Nanobody design against a bacterial DUF4365 domain-containing protein

Target, the DUF4365 domain-containing protein: MGTLNEGSLHAALKEHYAQPGDDFEVPLDGFVIDIMRDRSGPAELLIEIQTSSFASMGSKLDRVLESHRVLLVHPIAVITVLERDGKRRKSPKRGSLLSIFDELVSMPTLLDHPNLTLDVVLVNATKRQEHDAKVRRGRGGWRTVDRRLDDIVETRRFGGVDDLASLLPAKLPAQFTTKDLADAMACRRDVAQQIAYCFRAAAIFDQIDRTRAGIIYRRTD

Starting nanobody: QVQLVESGGGVVQPGRSLRLSCAASGFTSSIGLMGWYRQAPGKQRELVASILLGSGRTNYADSVKGRFTISRDNSKNTMYLQMNSLKPEDTAVYYCARFRGFGVPLTESNFYWGQGTQVTVSS

Backbone model:
């Protein structure tokens, strides 16, 4: 079912989400939809497996969401294994559920759309790498030629901004900075800045002041 | 061709009310983020109120909370700002703004802006 350039992770997630009777790689409005379920019926659902940046699919989403329900599926690798010449080693890089904000900053109001549902799929994955003397980017001359799915750790579904707001811990002060948010969520401050940006756009936070120490926020609930 | 056209500005005495309207045309989506911003002379433009057209969720600047109400009528592609208990410090040019779409960052260059309507509160 996959295209010539389809990666193994994308194909595995497409297979994971597929059900009997689904249509695959369906042309629609100048785009190709990975999975179309119950085509033209009252339960029609488009399922898009997005293994790369959300920024690259903005025009697609803007066009299809007006007329179609979309389940957007995005994997985040918790554990990454690097495989070079048959040798495997664990990457020190770890993703988490909060890594979704790396993508949501490109589309901070996405979950306000009534036709959109987002699955964040926490996975373990292997990057297969090959030596390529022509590659000058990324030091060392190694190129990732494929990513494959090793395991699905957890799937977290977001059907609206309320589901996104549920990520917030109860212990936030009534007014807070991104430093306070980082402490409360046990994350780096740059991640907290992404969260605050997205949550202000989604009306989960109010901005109530701007000081030399930074922006002061309040929850809207 | 996308357009945002504000109306309803004027000169009023303190304590009175005004209702601003923003008519949107040329947009292909009825969903998105819209808002009212204002700029007083010599000051930076600031958010007054915003609304998410899907859920109806709203944000307000602390200085207007309880006095101003943002609302929308998606069937008319129109956003409103009801401004009650107006004060001299509310004097500004008020701008309607709409976020371009889901596929771009939330930055000033990705908003459509109206031309602005003057609100003056003075005795």
């Amino acid at each position: 079912m996959g295209t010539l350039n389809e990666g193994s992770l994308h194909a595995a997630l497409k297979e994971h989400y597929a059900q009997p009777g689904d249509d695959f790689e369906v042309p629609l409005d100048g785009f190709v939809i990975d999975i179309m379920r119950d085509r033209s019926g009252p339960a029609e659902l488009l399922i898009e497996i997005q293994t790369s940046s959300f920024a690259s699919m903005g025009s697609k989403l803007d066009r299809v969401l007006e007329s179609h329900r979309v389940l957007l599926v995005h994997p985040i690798a918790v554990i990454t294994v690097l495989e070079r010449d048959g040798k495997r080693r664990k990457s020190p890089k770890r993703g988490s559920l909060l890594s979704i904000f790396d993508e949501l900053v490109s589309m901070p109001t996405l979950l306000d759309h009534p036709n959109l549902t987002l699955d964040v799929v926490l996975v373990n994955a292997t990057k297969r790498q090959e030596h390529d003397a022509k590659v000058r980017r990324g030091r060392g001359g190694w190129r990732t030629v494929d990513r494959r799915l090793d395991d699905i750790v957890e799937t977290r579904r977001f059907g609206g901004v309320d589901d996104l707001a549920s990520l917030l811990p109860a212990k936030l002060p009534a007014q807070f900075t991104t430093k306070d948010l980082a402490d409360a969520m046990a994350c780096r401050r740059d991640v907290a800045q992404q969260i605050a940006y997205c949550f202000r756009a989604a009306a989960i936070f109010d901005q109530i002041d701007r000081t030399r120490a930074g922006i002061i926020y309040r929850r809207t609930d | 061709q996308v357009q945002l056209v504000e109306s309803g500005g004027g000169v009023v005495q303190p304590g009175r009310s005004l209702r601003l309207s923003c008519a949107a045309s040329g947009f292909t989506s009825s969903i998105g983020l819209m808002g009212w911003y204002r700029q007083a002379p010599g000051k930076q433009r600031e958010l007054v109120a915003s609304i998410l057209l899907g859920s109806g969720r709203t944000n307000y600047a602390d200085s207007v909370k309880g006095r101003f109400t943002i609302s929308r009528d998606n069937s008319k592609n129109t956003m409103y700002l009801q401004m009650n208990s107006l004060k001299p410090e509310d004097t500004a040019v008020y701008y309607c703004a709409r976020f371009r779409g889901f596929g771009v960052p939330l930055t000033e260059s990705n908003f459509y802006w109206g031309q602005g309507t003057q609100v003056t509160v003075s005795s």

The site spans several target helices and their adjoining loops. The binder's CDR1 meets target Glu66, His113 and Pro114, while CDR2 covers target Thr109, Asp112, Ala202 and Ala203 and reaches Asp162. CDR3 extends from target Asp62 across Pro108 to Tyr197, and the framework forms salt bridges with target Asp206 and Arg218.

Numbering is sequential along each chain and follows no antibody scheme. All structures and binding effects here come from computation, not measurement. Each mutant is built on the working design, the best so far, and compared with it.

1. The model suggests that Leu33Ile leaves affinity about where it was. In CDR1, leucine only grazes target Thr109 and Ala201, whereas isoleucine settles against Thr109. The closer contact brings no evident benefit, and the starting sequence remains the working design.

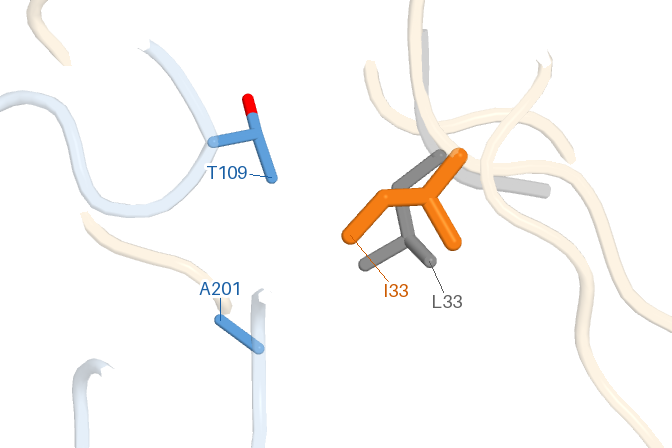
Leu33Ile, with the old side chain gray, the new one orange, and target Thr109 and Ala201 blue. The close-ups each come from a single predicted structure, whose polar contacts are dashed; the description keeps to bonds found in a majority of the models.

2. On this prediction, Ser29Arg/Leu52Val/Ser55Gly would make binding much weaker. Beforehand, binder Ser29 and Ser55 hydrogen-bond to target Glu66 and Asp112 respectively, and binder Leu52 rests on target Thr109, Asp112 and Ala202. The mutant cannot be placed reliably and is dropped. Trimming two CDR2 side chains may cost both packing and polar contact, though no mutation is isolated.

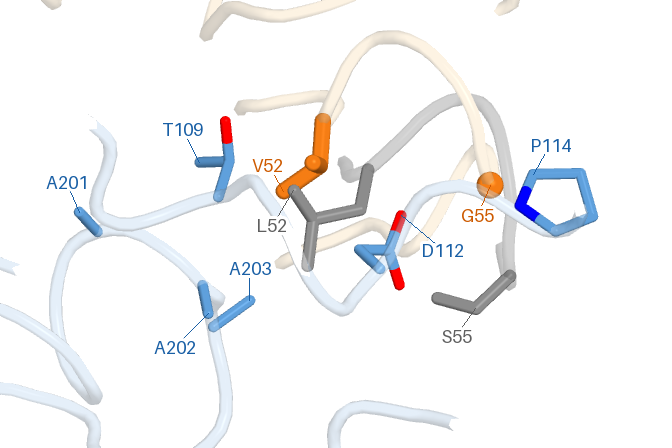
Leu52Val and Ser55Gly near target Thr109, Asp112 and Ala202.

3. Next is Leu52Phe, and predicted affinity improves. The ring touches the same target residues as leucine, perhaps filling the space more fully. Binder Phe99 and Phe102 gain packing against target Thr109 and Asp112 respectively, and binder Lys65 bonds to the backbone of target Gln207. In exchange, binder Gly54 and Ser55 lose their backbone hydrogen bonds to target Asp112, and binder Arg57 leaves target Val161. Phe52 is carried forward.

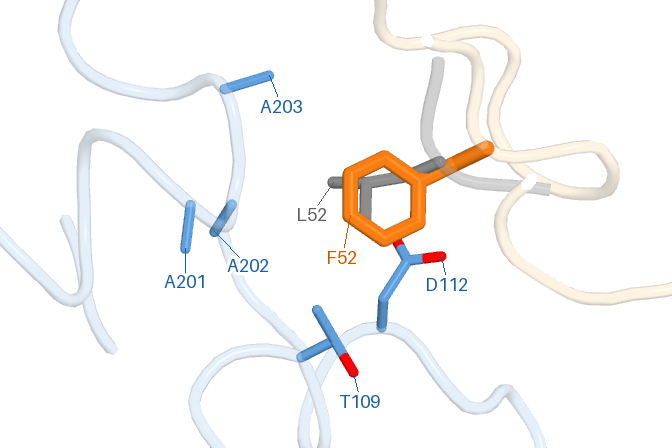
Leu52Phe beside target Thr109, Asp112 and Ala202.

4. Computed affinity following Leu106Pro turns out lower. Either residue at this CDR3 position lies against target Pro108, so the contacts do not explain the loss. Proline may constrain the loop unfavorably, and Leu106 stays.

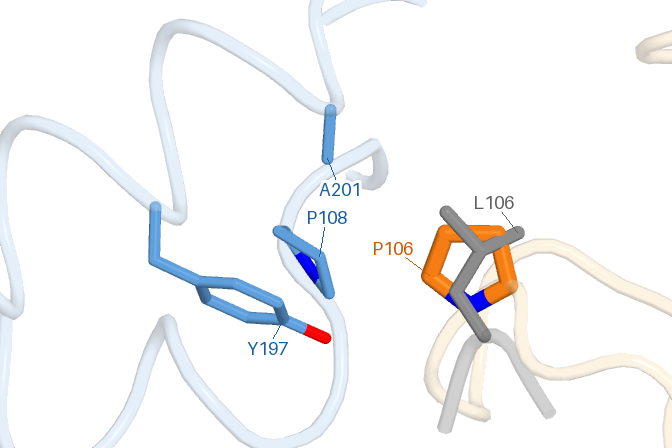
Leu106Pro with target Pro108, Tyr197 and Ala201.

5. The mutant under evaluation is Ser29Asp/Phe52Met/Arg57Leu/Phe102Tyr, and it is predicted to bind far more loosely than the working design. Leucine cannot keep the salt bridge from binder Arg57 to target Asp162, and both altered phenylalanines previously lay against target Thr109 and Asp112. With no dependable structure for the mutant, the blame cannot be divided. None of the four is kept.

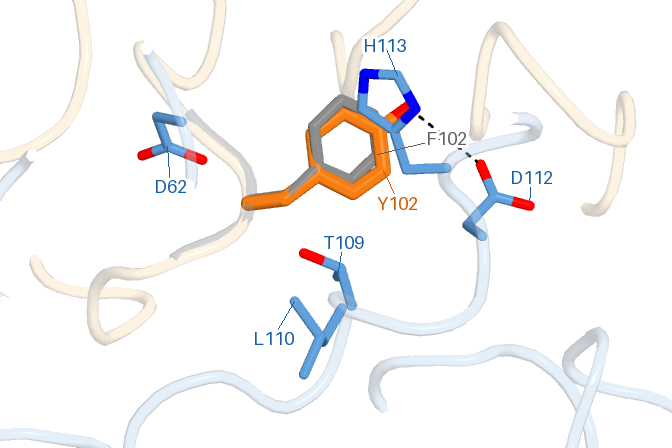
Phe102Tyr among target Asp62, Thr109, Asp112 and His113.

6. Modelled binding for the Arg57Tyr mutant seems far weaker than for the working design. The CDR2 arginine pairs with target Asp162 and lies along target Ala203 and Ile204. Tyrosine offers bulk without positive charge, and its contacts cannot be assigned with confidence. This single mutation suggests that the charge or flexible reach of Arg57 matters, and arginine stays.

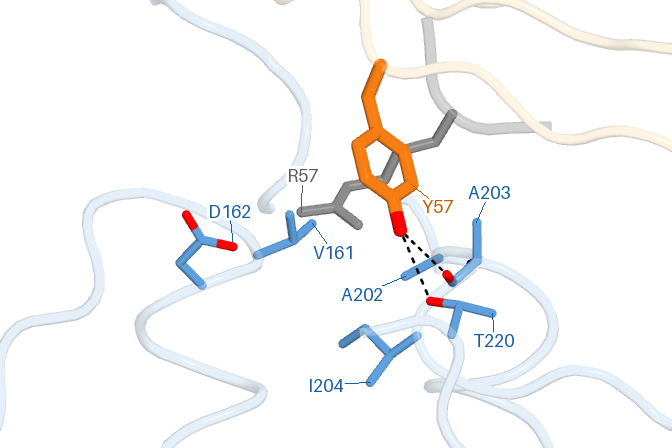
Arg57Tyr near target Asp162, Ala203 and Ile204.

7. The model suggests that Ser55Gly/Phe99Ser/Phe102Ile leaves affinity much lower than before. Binder Ser55 only skims target Asp112 at this stage, but both CDR3 rings cover target Thr109, and binder Phe102 also meets target Asp112 and His113. Losing that aromatic surface is a plausible cause, although the mutant's placement is uncertain. It is set aside.

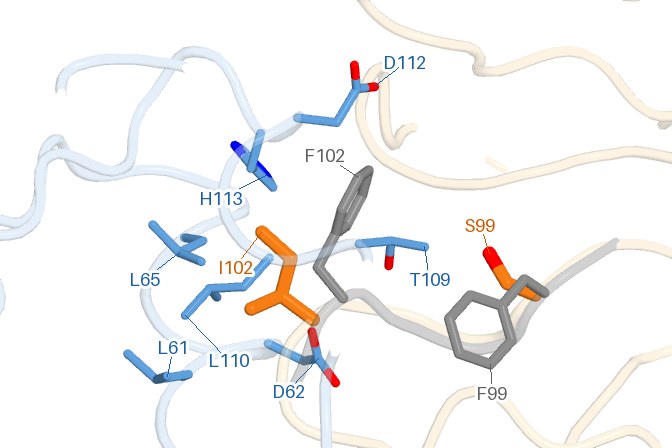
Phe102Ile and Phe99Ser laid onto the earlier design's pose, with target Asp62, Thr109, Asp112 and His113.

8. By this prediction, Ser29Asp/Ser55Pro/Gly101Ala/Pro105Tyr would weaken binding greatly. Binder Ser29 now has no lasting contact, and the other three only brush the target, so lost contacts explain little. No trustworthy complex emerges. Adding and removing prolines and replacing a glycine could reshape CDR2 and CDR3. The working design is unchanged.

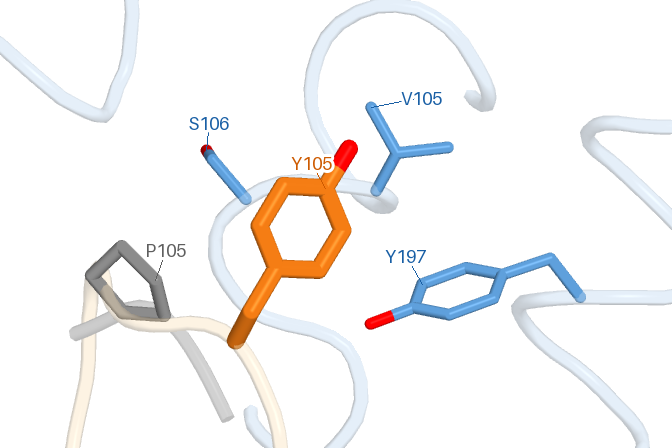
Pro105Tyr beside target Val105, Ser106 and Tyr197.

9. Next comes Thr28Arg/Asn59Val/Phe102Asn, and expected affinity worsens sharply. The nanobody adopts a different pose, with its Arg28 forming a salt bridge to target Asp112. Binder position 59 trades hydrogen bonds with target Arg200 for packing against target Gly41 and Pro42, while binder Asn102 scarcely reaches target Gly159 and Gly160. Removing polar and aromatic anchors together may undo the original fit. The mutant is discarded.

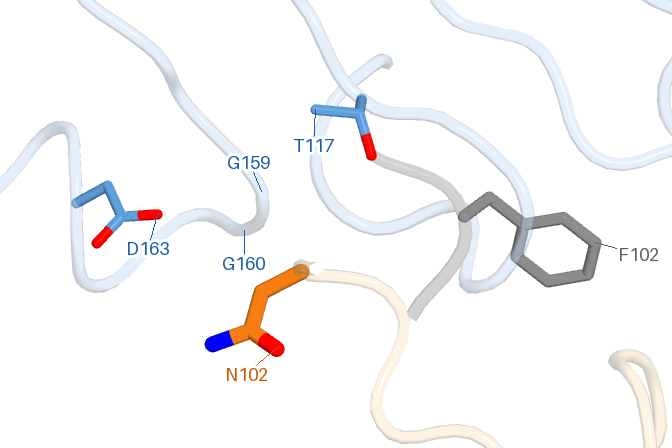
Phe102Asn, with the old binder laid onto the new pose, near target Gly159 and Gly160.

10. Predicted affinity following Thr28Ser/Ile31Tyr/Asn59Gln/Thr107Asp turns out higher. In CDR1, Tyr31 offers a broader surface to the same target residues, His113 and Pro114. In CDR2, Gln59 keeps the hydrogen bond to the backbone of target Arg200 but loses the one to its side chain, and binder Phe52 gains contact with target Ala203. Binder positions 28 and 107 make no persistent contact before or after. No single mutation can be credited, and all four are carried forward.

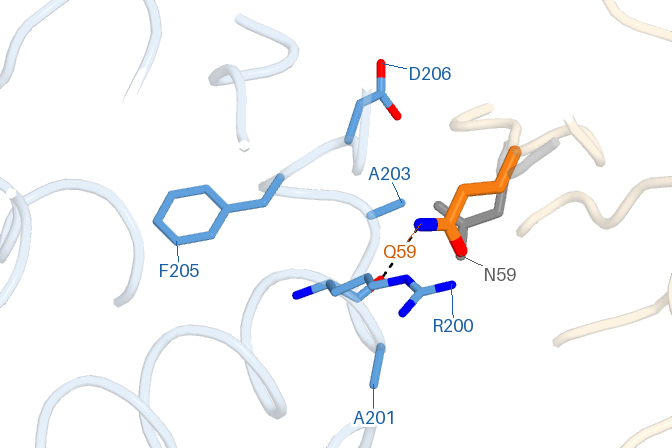
Asn59Gln with target Arg200, Ala203, Phe205 and Asp206.

11. Under evaluation here is Phe52Leu/Leu106Pro/Ser109Gly, modelled as a looser binder than the working design. Binder Gly54 and Ser55 recover their backbone bonds to target Asp112, and binder Tyr31 gains a hydrogen bond to target Asp62. However, binder position 106 loses its hold on target Pro108 and Ala201, and binder Phe102 loses its backbone bond to target Asp62. Binder position 109 has no stable contact either way. Proline is the likeliest cause, given its effect alone in mutant 4, and the set is dropped.

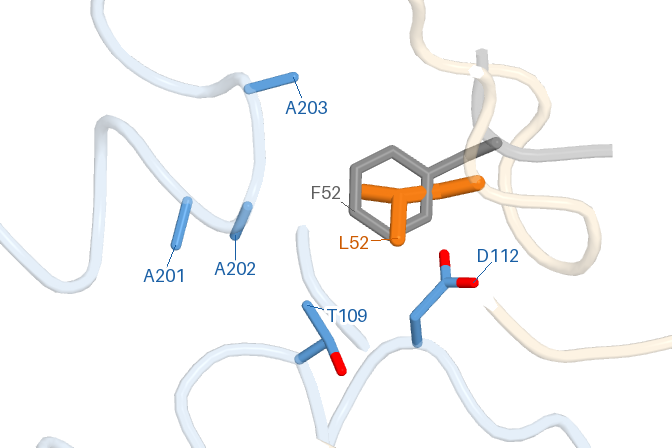
Phe52Leu beside target Thr109, Asp112, Ala202 and Ala203.

12. Computed binding for Phe52Leu/Phe99Glu/Arg100Lys seems stronger than for the working design. In CDR3, Glu99 replaces ring packing with a hydrogen bond to target Thr109, whose hydroxyl suits a carboxylate partner. Binder position 100 still has no regular contact. Binder Leu52 gives up target Ala203, while binder Gly54 and Ser55 regain backbone bonds to target Asp112, joined by the serine hydroxyl. These polar gains may outweigh losses elsewhere, including binder Tyr31 leaving target Pro114. The three mutations, their effects unseparated, enter the working design.

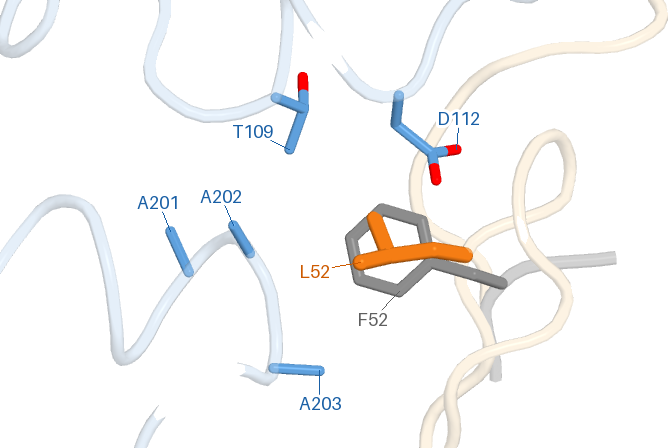
Phe52Leu with target Thr109, Asp112 and Ala201 to Ala203.

13. The model suggests that Leu106Phe leaves affinity lower than before. The ring sits against target Tyr197 and Ala201 instead of Pro108. Binder Tyr31 regains target Pro114, but binder Phe102 loses target Gly58 and Thr109, and binder Gly103 loses its backbone bond to target Asp62. Like proline, phenylalanine may disturb how CDR3 is seated, so leucine is retained.

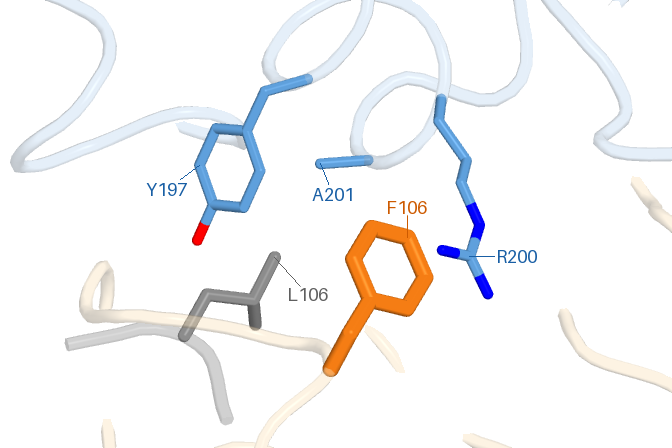
Leu106Phe, with the old binder laid onto the new pose, near target Tyr197, Arg200 and Ala201.

14. On this prediction, Gly54Asp would make binding far weaker. The CDR2 glycine bonds through its backbone to target Asp112. An aspartate there would probably crowd the loop and bring two negative charges together, though the mutant yields no reliable pose to confirm this. Glycine stays.

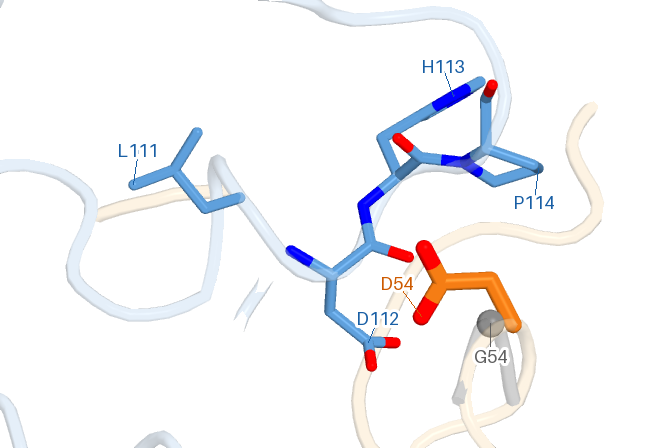
Gly54Asp laid onto the earlier design's pose, with target Leu111, Asp112, His113 and Pro114.

The best design overall is mutant 12, which differs from the start by Thr28Ser/Ile31Tyr/Asn59Gln/Phe99Glu/Arg100Lys/Thr107Asp. It is predicted to bind far better than the starting nanobody, and its interface is modelled with confidence.

Final nanobody: QVQLVESGGGVVQPGRSLRLSCAASGFSSSYGLMGWYRQAPGKQRELVASILLGSGRTQYADSVKGRFTISRDNSKNTMYLQMNSLKPEDTAVYYCAREKGFGVPLDESNFYWGQGTQVTVSS

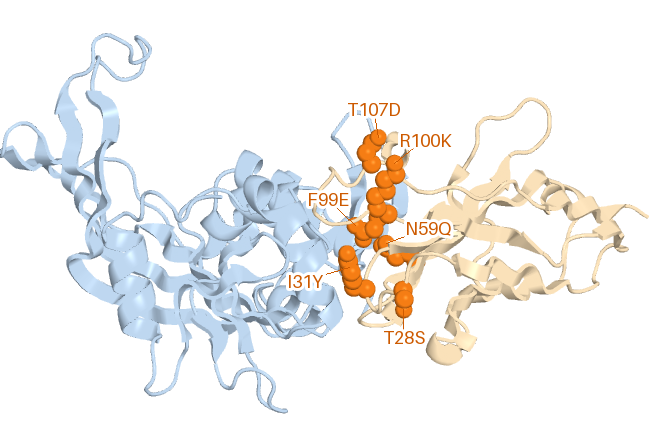
The final complex, with the target pale blue, the binder pale orange, and side chains that differ from the start as orange spheres.

The predictions favor a binder that complements this target's acidic residues and covers the surface around its Thr109. In CDR2, that means arginine at 57 for target Asp162, and glycine at 54 with serine at 55 for target Asp112. Binder position 52 suits a substantial hydrophobic side chain: phenylalanine wins as a single mutation, although the best combination has leucine. In CDR3, the favored arrangement has Leu106 on target Pro108, Phe102 against target Leu65, Thr109 and Leu110, and backbone bonds from binder positions 102 and 103 to target Asp62. The case for Phe102 rests on combined mutations only.

That caution also applies to binder Tyr31 on target His113, binder Gln59 bonding to target Asp206 and the backbone of target Phe205, and binder Glu99 bonding to target Thr109. In the binder, the predictions argue against aspartate at 54, loss of the arginine at 57, and proline or phenylalanine at 106. They also disfavor combinations that replace Phe102 or change several loop glycines and prolines at once.